User: The target is chorismate mutase from Vagococcus, possibly a single domain of it.

Target sequence: MLSQERREIDEIDQEIVSLLEKRLTVVNRVAKVKVCNQLEVHDAKREAEVFSKIKSYISKPDYEEIILALYQEMMILSKAYQAKVTKTKK

Starting minibinder: NKEEKKKVEELFELNELFVKFSNKMIKLLNTDDKKKAKEYKKEIKKIEKLMEKYGDKFIELIEEFENSKDIDIRFAAKTAKANYELSLEYKKDQ

Every structure and binding outcome here is predicted by computation, not measured. What happens with the binder replacements K24->Q in helix 1 and I71->S in helix 3?

Advisor: This variant ranks better and becomes the best design so far. S71 trades isoleucine's nonpolar contact with target F51 and L68 for a hydrogen bond to target K55. Q24 grazes target E40, which binder K20 now pairs with, while binder R74 loses its salt bridge to target E65. Either replacement could be responsible.

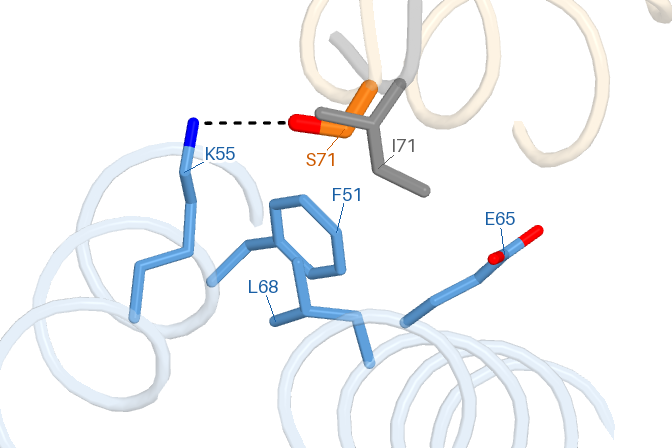
I71->S near target F51, K55, E65 and L68, with the old side chain gray, the new one orange and target residues blue. These views use one predicted model apiece and draw its polar contacts as dashes; the discussion ignores those that don't recur across predictions.

User: How about L29->I in helix 1 with E89->R in helix 3?

Advisor: The pair comes out behind in the prediction and is dropped. I29 reaches target K90, where leucine had no lasting contact. But E89 formed a salt bridge with target K87, and R89 only brushes K87 and A80. Putting a positive charge near that lysine may be the cost.

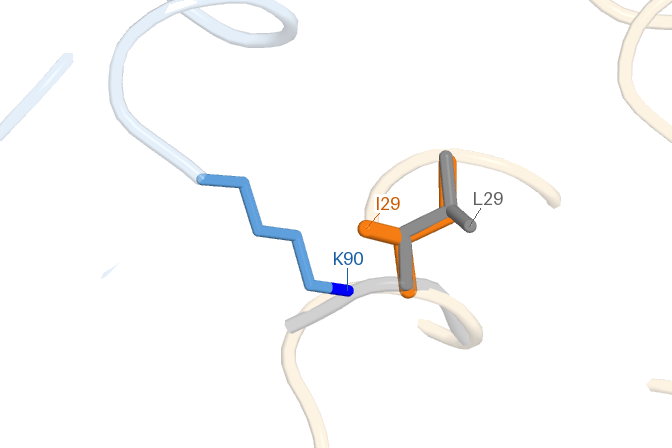
L29->I beside target K90.

User: And K27->A in helix 1 with F75->Y in helix 3?

Advisor: It ranks worse, so neither is kept. Alanine gives up K27's light touch on the target loop at Q38, L39 and E40. F75 lay against target E47, F51, Q72 and M75, whereas tyrosine holds only F51 and Q72. Either loss could matter.

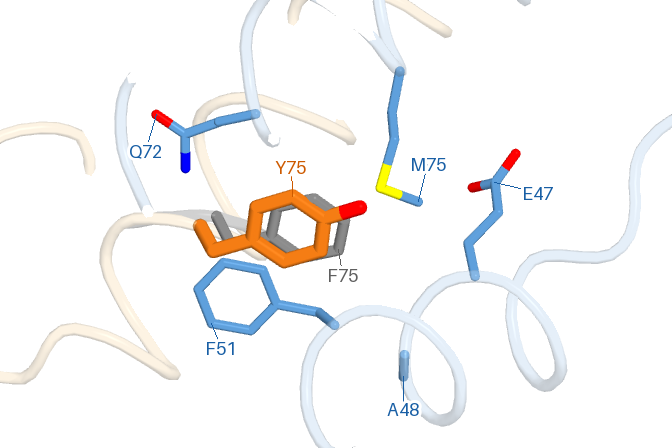
F75->Y among target E47, A48, F51, Q72 and M75.

User: What do I26->A in helix 1 and K78->L in helix 3 do?

Advisor: The variant is expected to be a weaker binder and is set aside. L78 rests against target Q72 as lysine did, but A26 is too short to reach target V41. Losing that hydrophobic contact is a plausible cause, though it is not isolated.

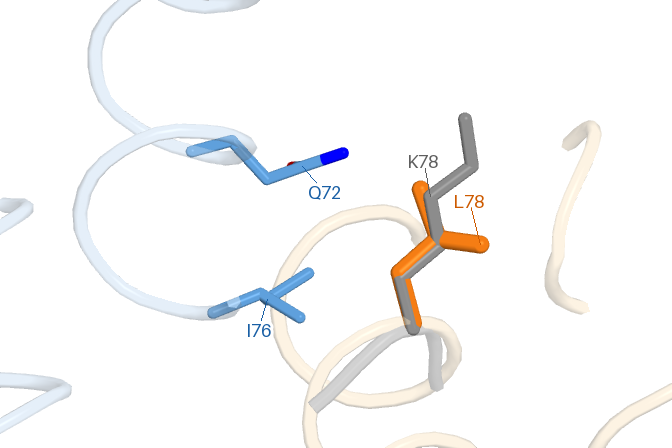
K78->L near target Q72 and I76.

User: What about D72->E alone, in helix 3?

Advisor: The ranking is essentially unchanged, and the best design so far stays. Aspartate formed a salt bridge with target K55, while the longer glutamate leans on target F51 instead, apparently an even trade.

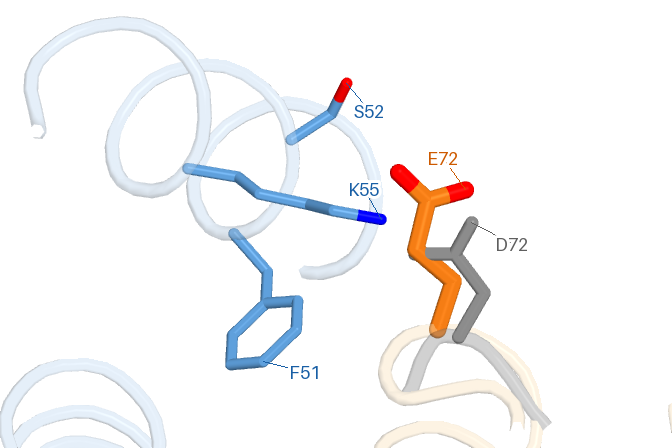
D72->E near target F51, S52 and K55.

User: And D72->E together with E89->D, further along that helix?

Advisor: This comes out ahead in the prediction, and both are carried forward. E72 again swaps target K55 for F51, and D89 preserves the salt bridge to target K87. Binder R74 regains target E65, and binder T79 meets target I76. Since D72->E alone was neutral, the gain seems to need E89->D, by itself or in combination.

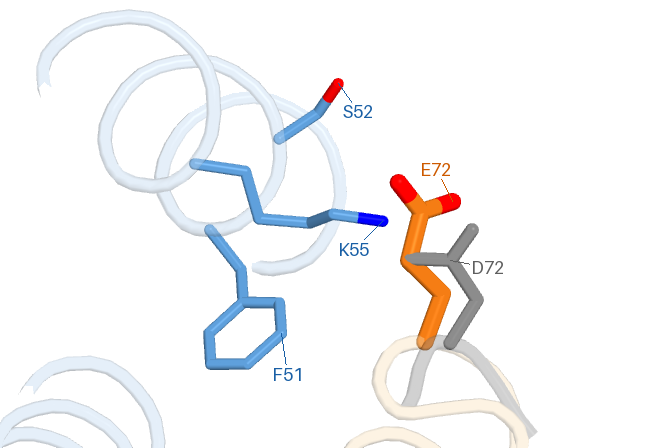
D72->E with target F51, S52 and K55.

User: What follows from L29->N in helix 1 and N83->D in helix 3?

Advisor: A stronger binder is expected, making this the best design so far. N83 hydrogen-bonded to target K79, and D83 forms a salt bridge with it, which may outweigh sitting near the like-charged target E47. N29 only skims target K89, losing a backbone hydrogen bond, and binder R74 lets go of target E65. The replacements' separate shares are unknown.

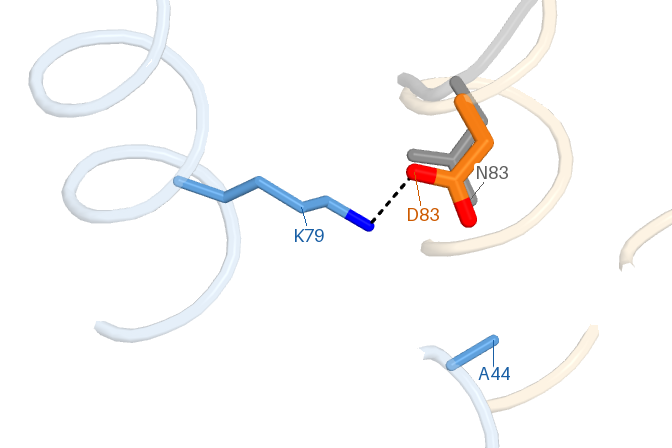
N83->D near target A44 and K79.

User: How does T79->S in helix 3 fare?

Advisor: It ranks better and is kept. Threonine lay against target I76 and made a backbone hydrogen bond with target K79. Serine keeps that bond, leaves I76, and adds hydrogen bonds to target E47 and K79. Removing the methyl group probably lets the hydroxyl settle between these charged residues. Binder E72 and R74 also form salt bridges to target K55 and E65, respectively.

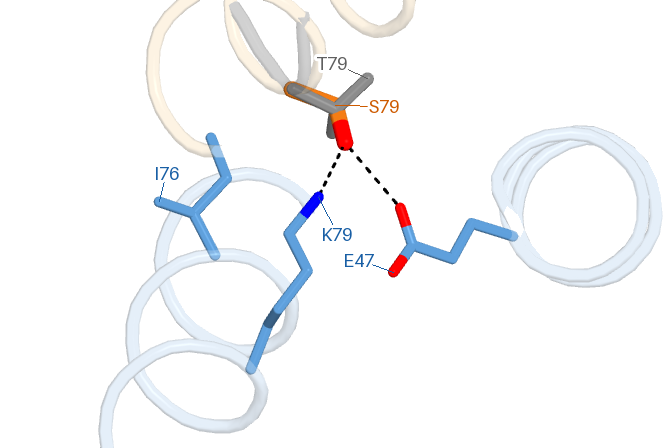
T79->S among target E47, I76 and K79.

User: What about the helix 3 neighbours R74->Y and F75->N?

Advisor: They fall far behind in the prediction and are discarded. Y74 loses arginine's salt bridge to target E65 and finds no stable partner. N75 still meets target F51 and Q72 but no longer E47 or M75, and binder E72 slips off target F51. A small amide is probably a poor substitute for a ring here, though both replacements may contribute.

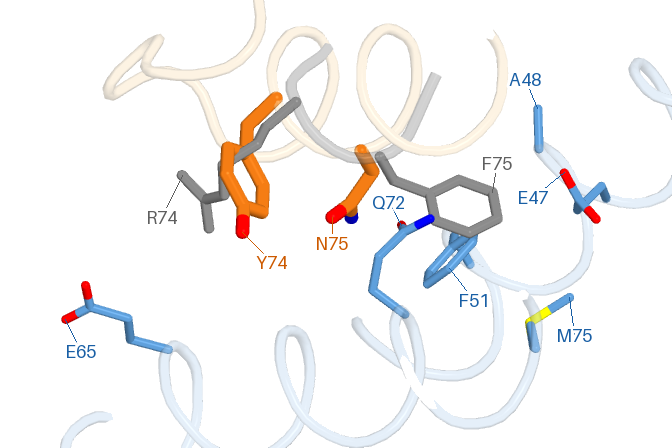
F75->N and R74->Y near target E47, A48, F51, E65, Q72 and M75.

User: And R74->Y with D93->S, near the binder's C-terminus?

Advisor: This ranks far worse and is not kept. Y74 leaves target E65 for Q72, and S93 loses aspartate's salt bridge to target K87. Both variants with Y74 suffer badly, which casts suspicion on it, but it never appears alone, and earlier variants advanced without the E65 bridge.

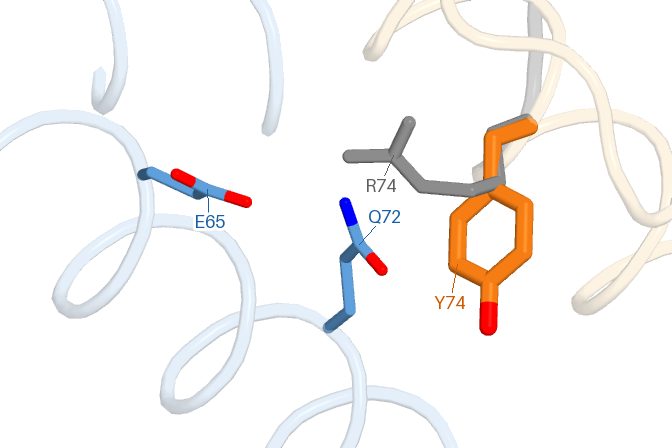
R74->Y near target E65 and Q72.

User: What does N23->R do in helix 1?

Advisor: The variant is expected to be a much weaker binder, so N23 stays. Asparagine nestles against target E40 and H42 and hydrogen-bonds to the backbone of V41 and H42. Arginine instead pairs with target D43, close to the positive target K34. Binder V19, K20 and I26 lose their partners on this loop too, suggesting that the compact amide positions the whole patch.

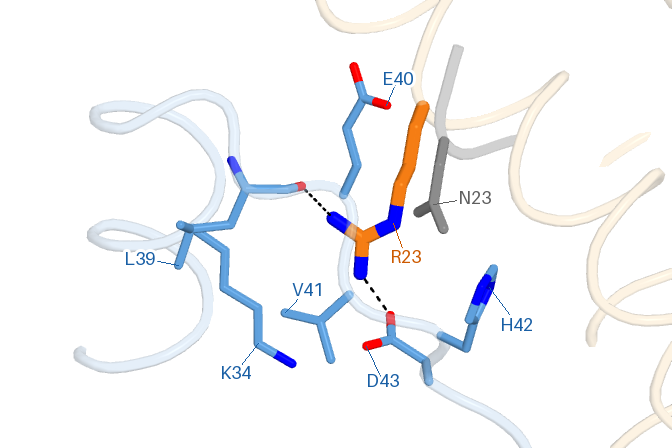
N23->R near target K34, L39, E40, V41, H42 and D43.

User: How about S79->E in helix 3?

Advisor: It comes out far behind in the prediction, and serine is retained. Glutamate makes a salt bridge with target K79, but replaces serine's hydrogen bond to target E47 with a like-charge encounter. Binder E72 also loses target K55. Extra bulk and repulsion probably outweigh the new ion pair.

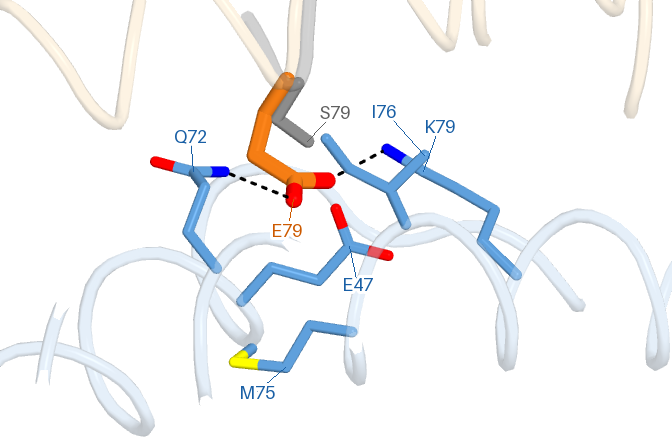
S79->E among target E47, Q72, M75, I76 and K79.

User: And F75->Y with K78->N, both in helix 3?

Advisor: The prediction comes out about level, so neither is adopted. Y75 keeps target F51, Q72 and M75, losing only E47. N78 settles against target Q72, where lysine lightly touched Q72, E73 and I76. Tyrosine seems tolerable here, unless the two effects cancel.

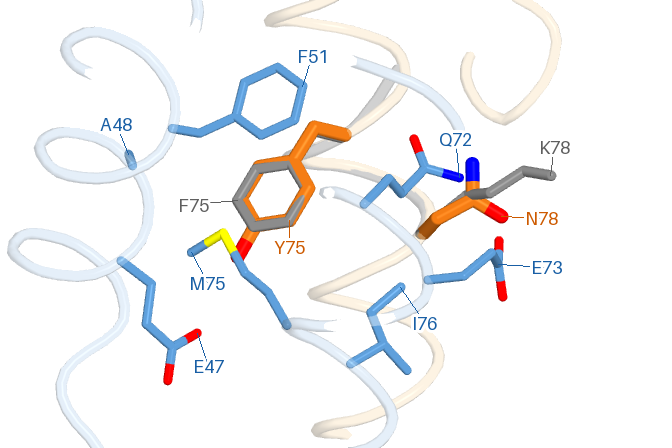
F75->Y and K78->N near target E47, A48, F51, Q72, E73, M75 and I76.

User: What happens with K20->R in helix 1 and S79->Q in helix 3?

Advisor: The variant ranks worse and is dropped. Although still positive, R20 fails to keep lysine's salt bridge to target E40. Q79 hydrogen-bonds to target K79 but loses the backbone bond and the link to target E47. This fits a preference for a small residue at 79, though R20 may share the blame.

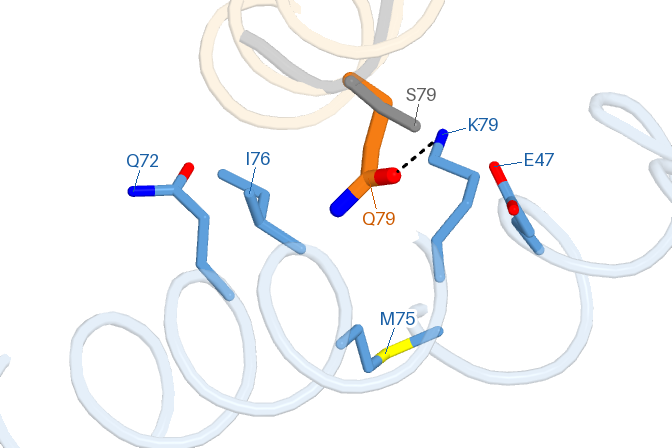
S79->Q among target E47, Q72, M75, I76 and K79.

User: What about returning to the starting residues with S79->T and D83->N?

Advisor: A far weaker binder is predicted, so S79 and D83 remain. T79 goes back to target I76, giving up the hydrogen bonds to target E47 and K79. N83 has a hydrogen bond to K79 in place of the salt bridge. The drop is larger than the earlier gain from serine alone, suggesting that aspartate helps too.

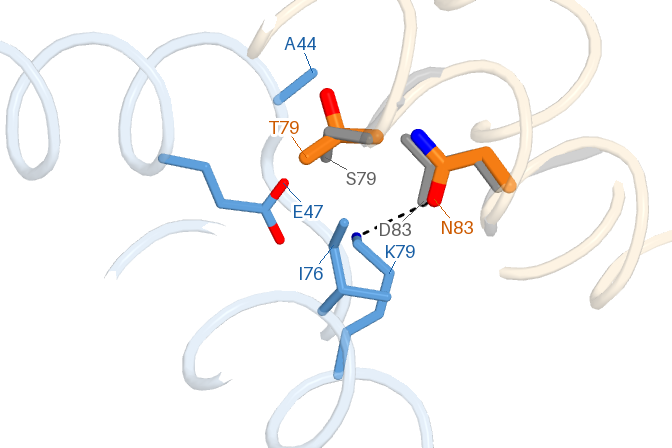
S79->T and D83->N near target A44, E47, I76 and K79.

User: And D83->V with Y90->F, both in helix 3?

Advisor: This ranks far worse and is left out. Valine cannot form a salt bridge and hardly reaches target K79, while F90 lies along target K87 as tyrosine did. Binder K27 also loses its bridge to target E40. The missing charge at 83 is the likelier cause, though not separated from Y90->F.

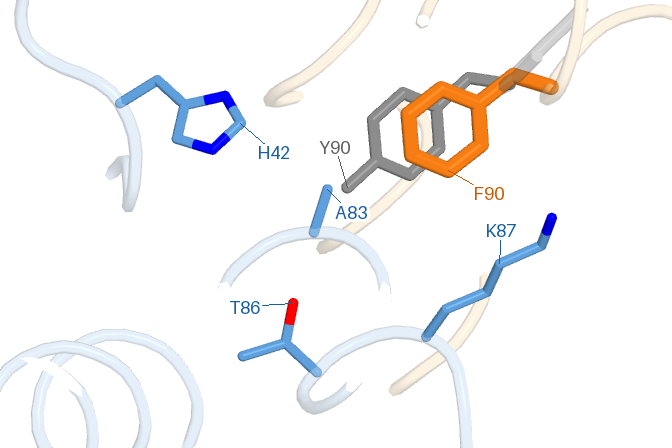
Y90->F near target H42, A83, T86 and K87.

User: How do F12->M in helix 1 and F75->I in helix 3 fare?

Advisor: They land far behind in the prediction and are not kept. Neither residue at 12 has a persistent target contact. I75 holds target F51 and Q72, adding L68 and a backbone hydrogen bond to Q72, but loses E47 and M75. A branched side chain may fill this site less well than a flat ring, although M12 could also affect the binder's fold.

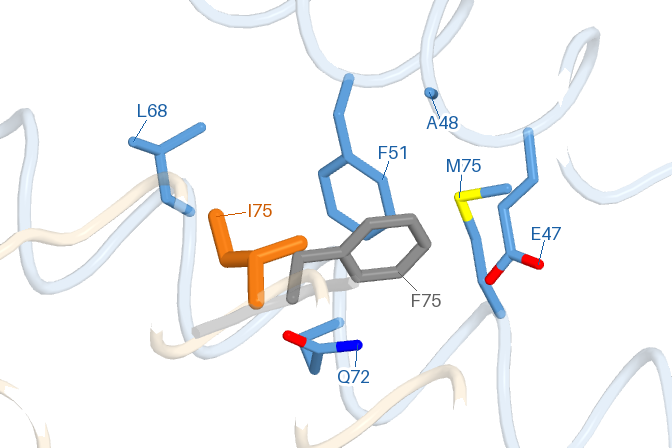
F75->I among target E47, A48, F51, L68, Q72 and M75.

User: Which design is best overall, and what does this target want?

Advisor: It is the variant that introduced T79->S, which also carries K24->Q, L29->N, I71->S, D72->E, N83->D and E89->D. It ranks far better than the start, with a confidently predicted interface.

Final sequence: NKEEKKKVEELFELNELFVKFSNQMIKLNNTDDKKKAKEYKKEIKKIEKLMEKYGDKFIELIEEFENSKDSEIRFAAKSAKADYELSLDYKKDQ

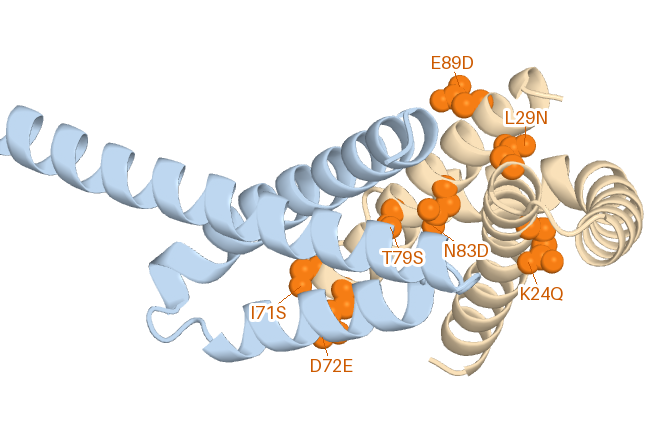
The whole final complex, with the target pale blue, the binder pale orange and side chains that differ from the start as orange spheres.

On binder helix 1, the predictions favor a compact amide at 23 that hydrogen-bonds to the backbone of target V41 and H42. Around it, hydrophobic V19 and I26 cover target H42 and V41, while K20 and K27 pair with target E40.

On helix 3, they favor an aromatic ring at 75 against target F51, Q72 and M75, a small hydroxyl at 79 linking target E47 and K79, and aspartate at 83 facing target K79. Complementary charges flank this core, with binder E72 at target K55, R74 at target E65, and D93 at target K87. Binder L86 and Y90 add contact with target A83 and K87, respectively.

The clearest replacements to avoid are arginine at 23 and glutamate at 79, each very costly alone in the predictions. Evidence from paired replacements also argues against a nonaromatic residue at 75, tyrosine at 74, alanine at 26, a positive charge at 89, and removing the negative charge at 83 or 93.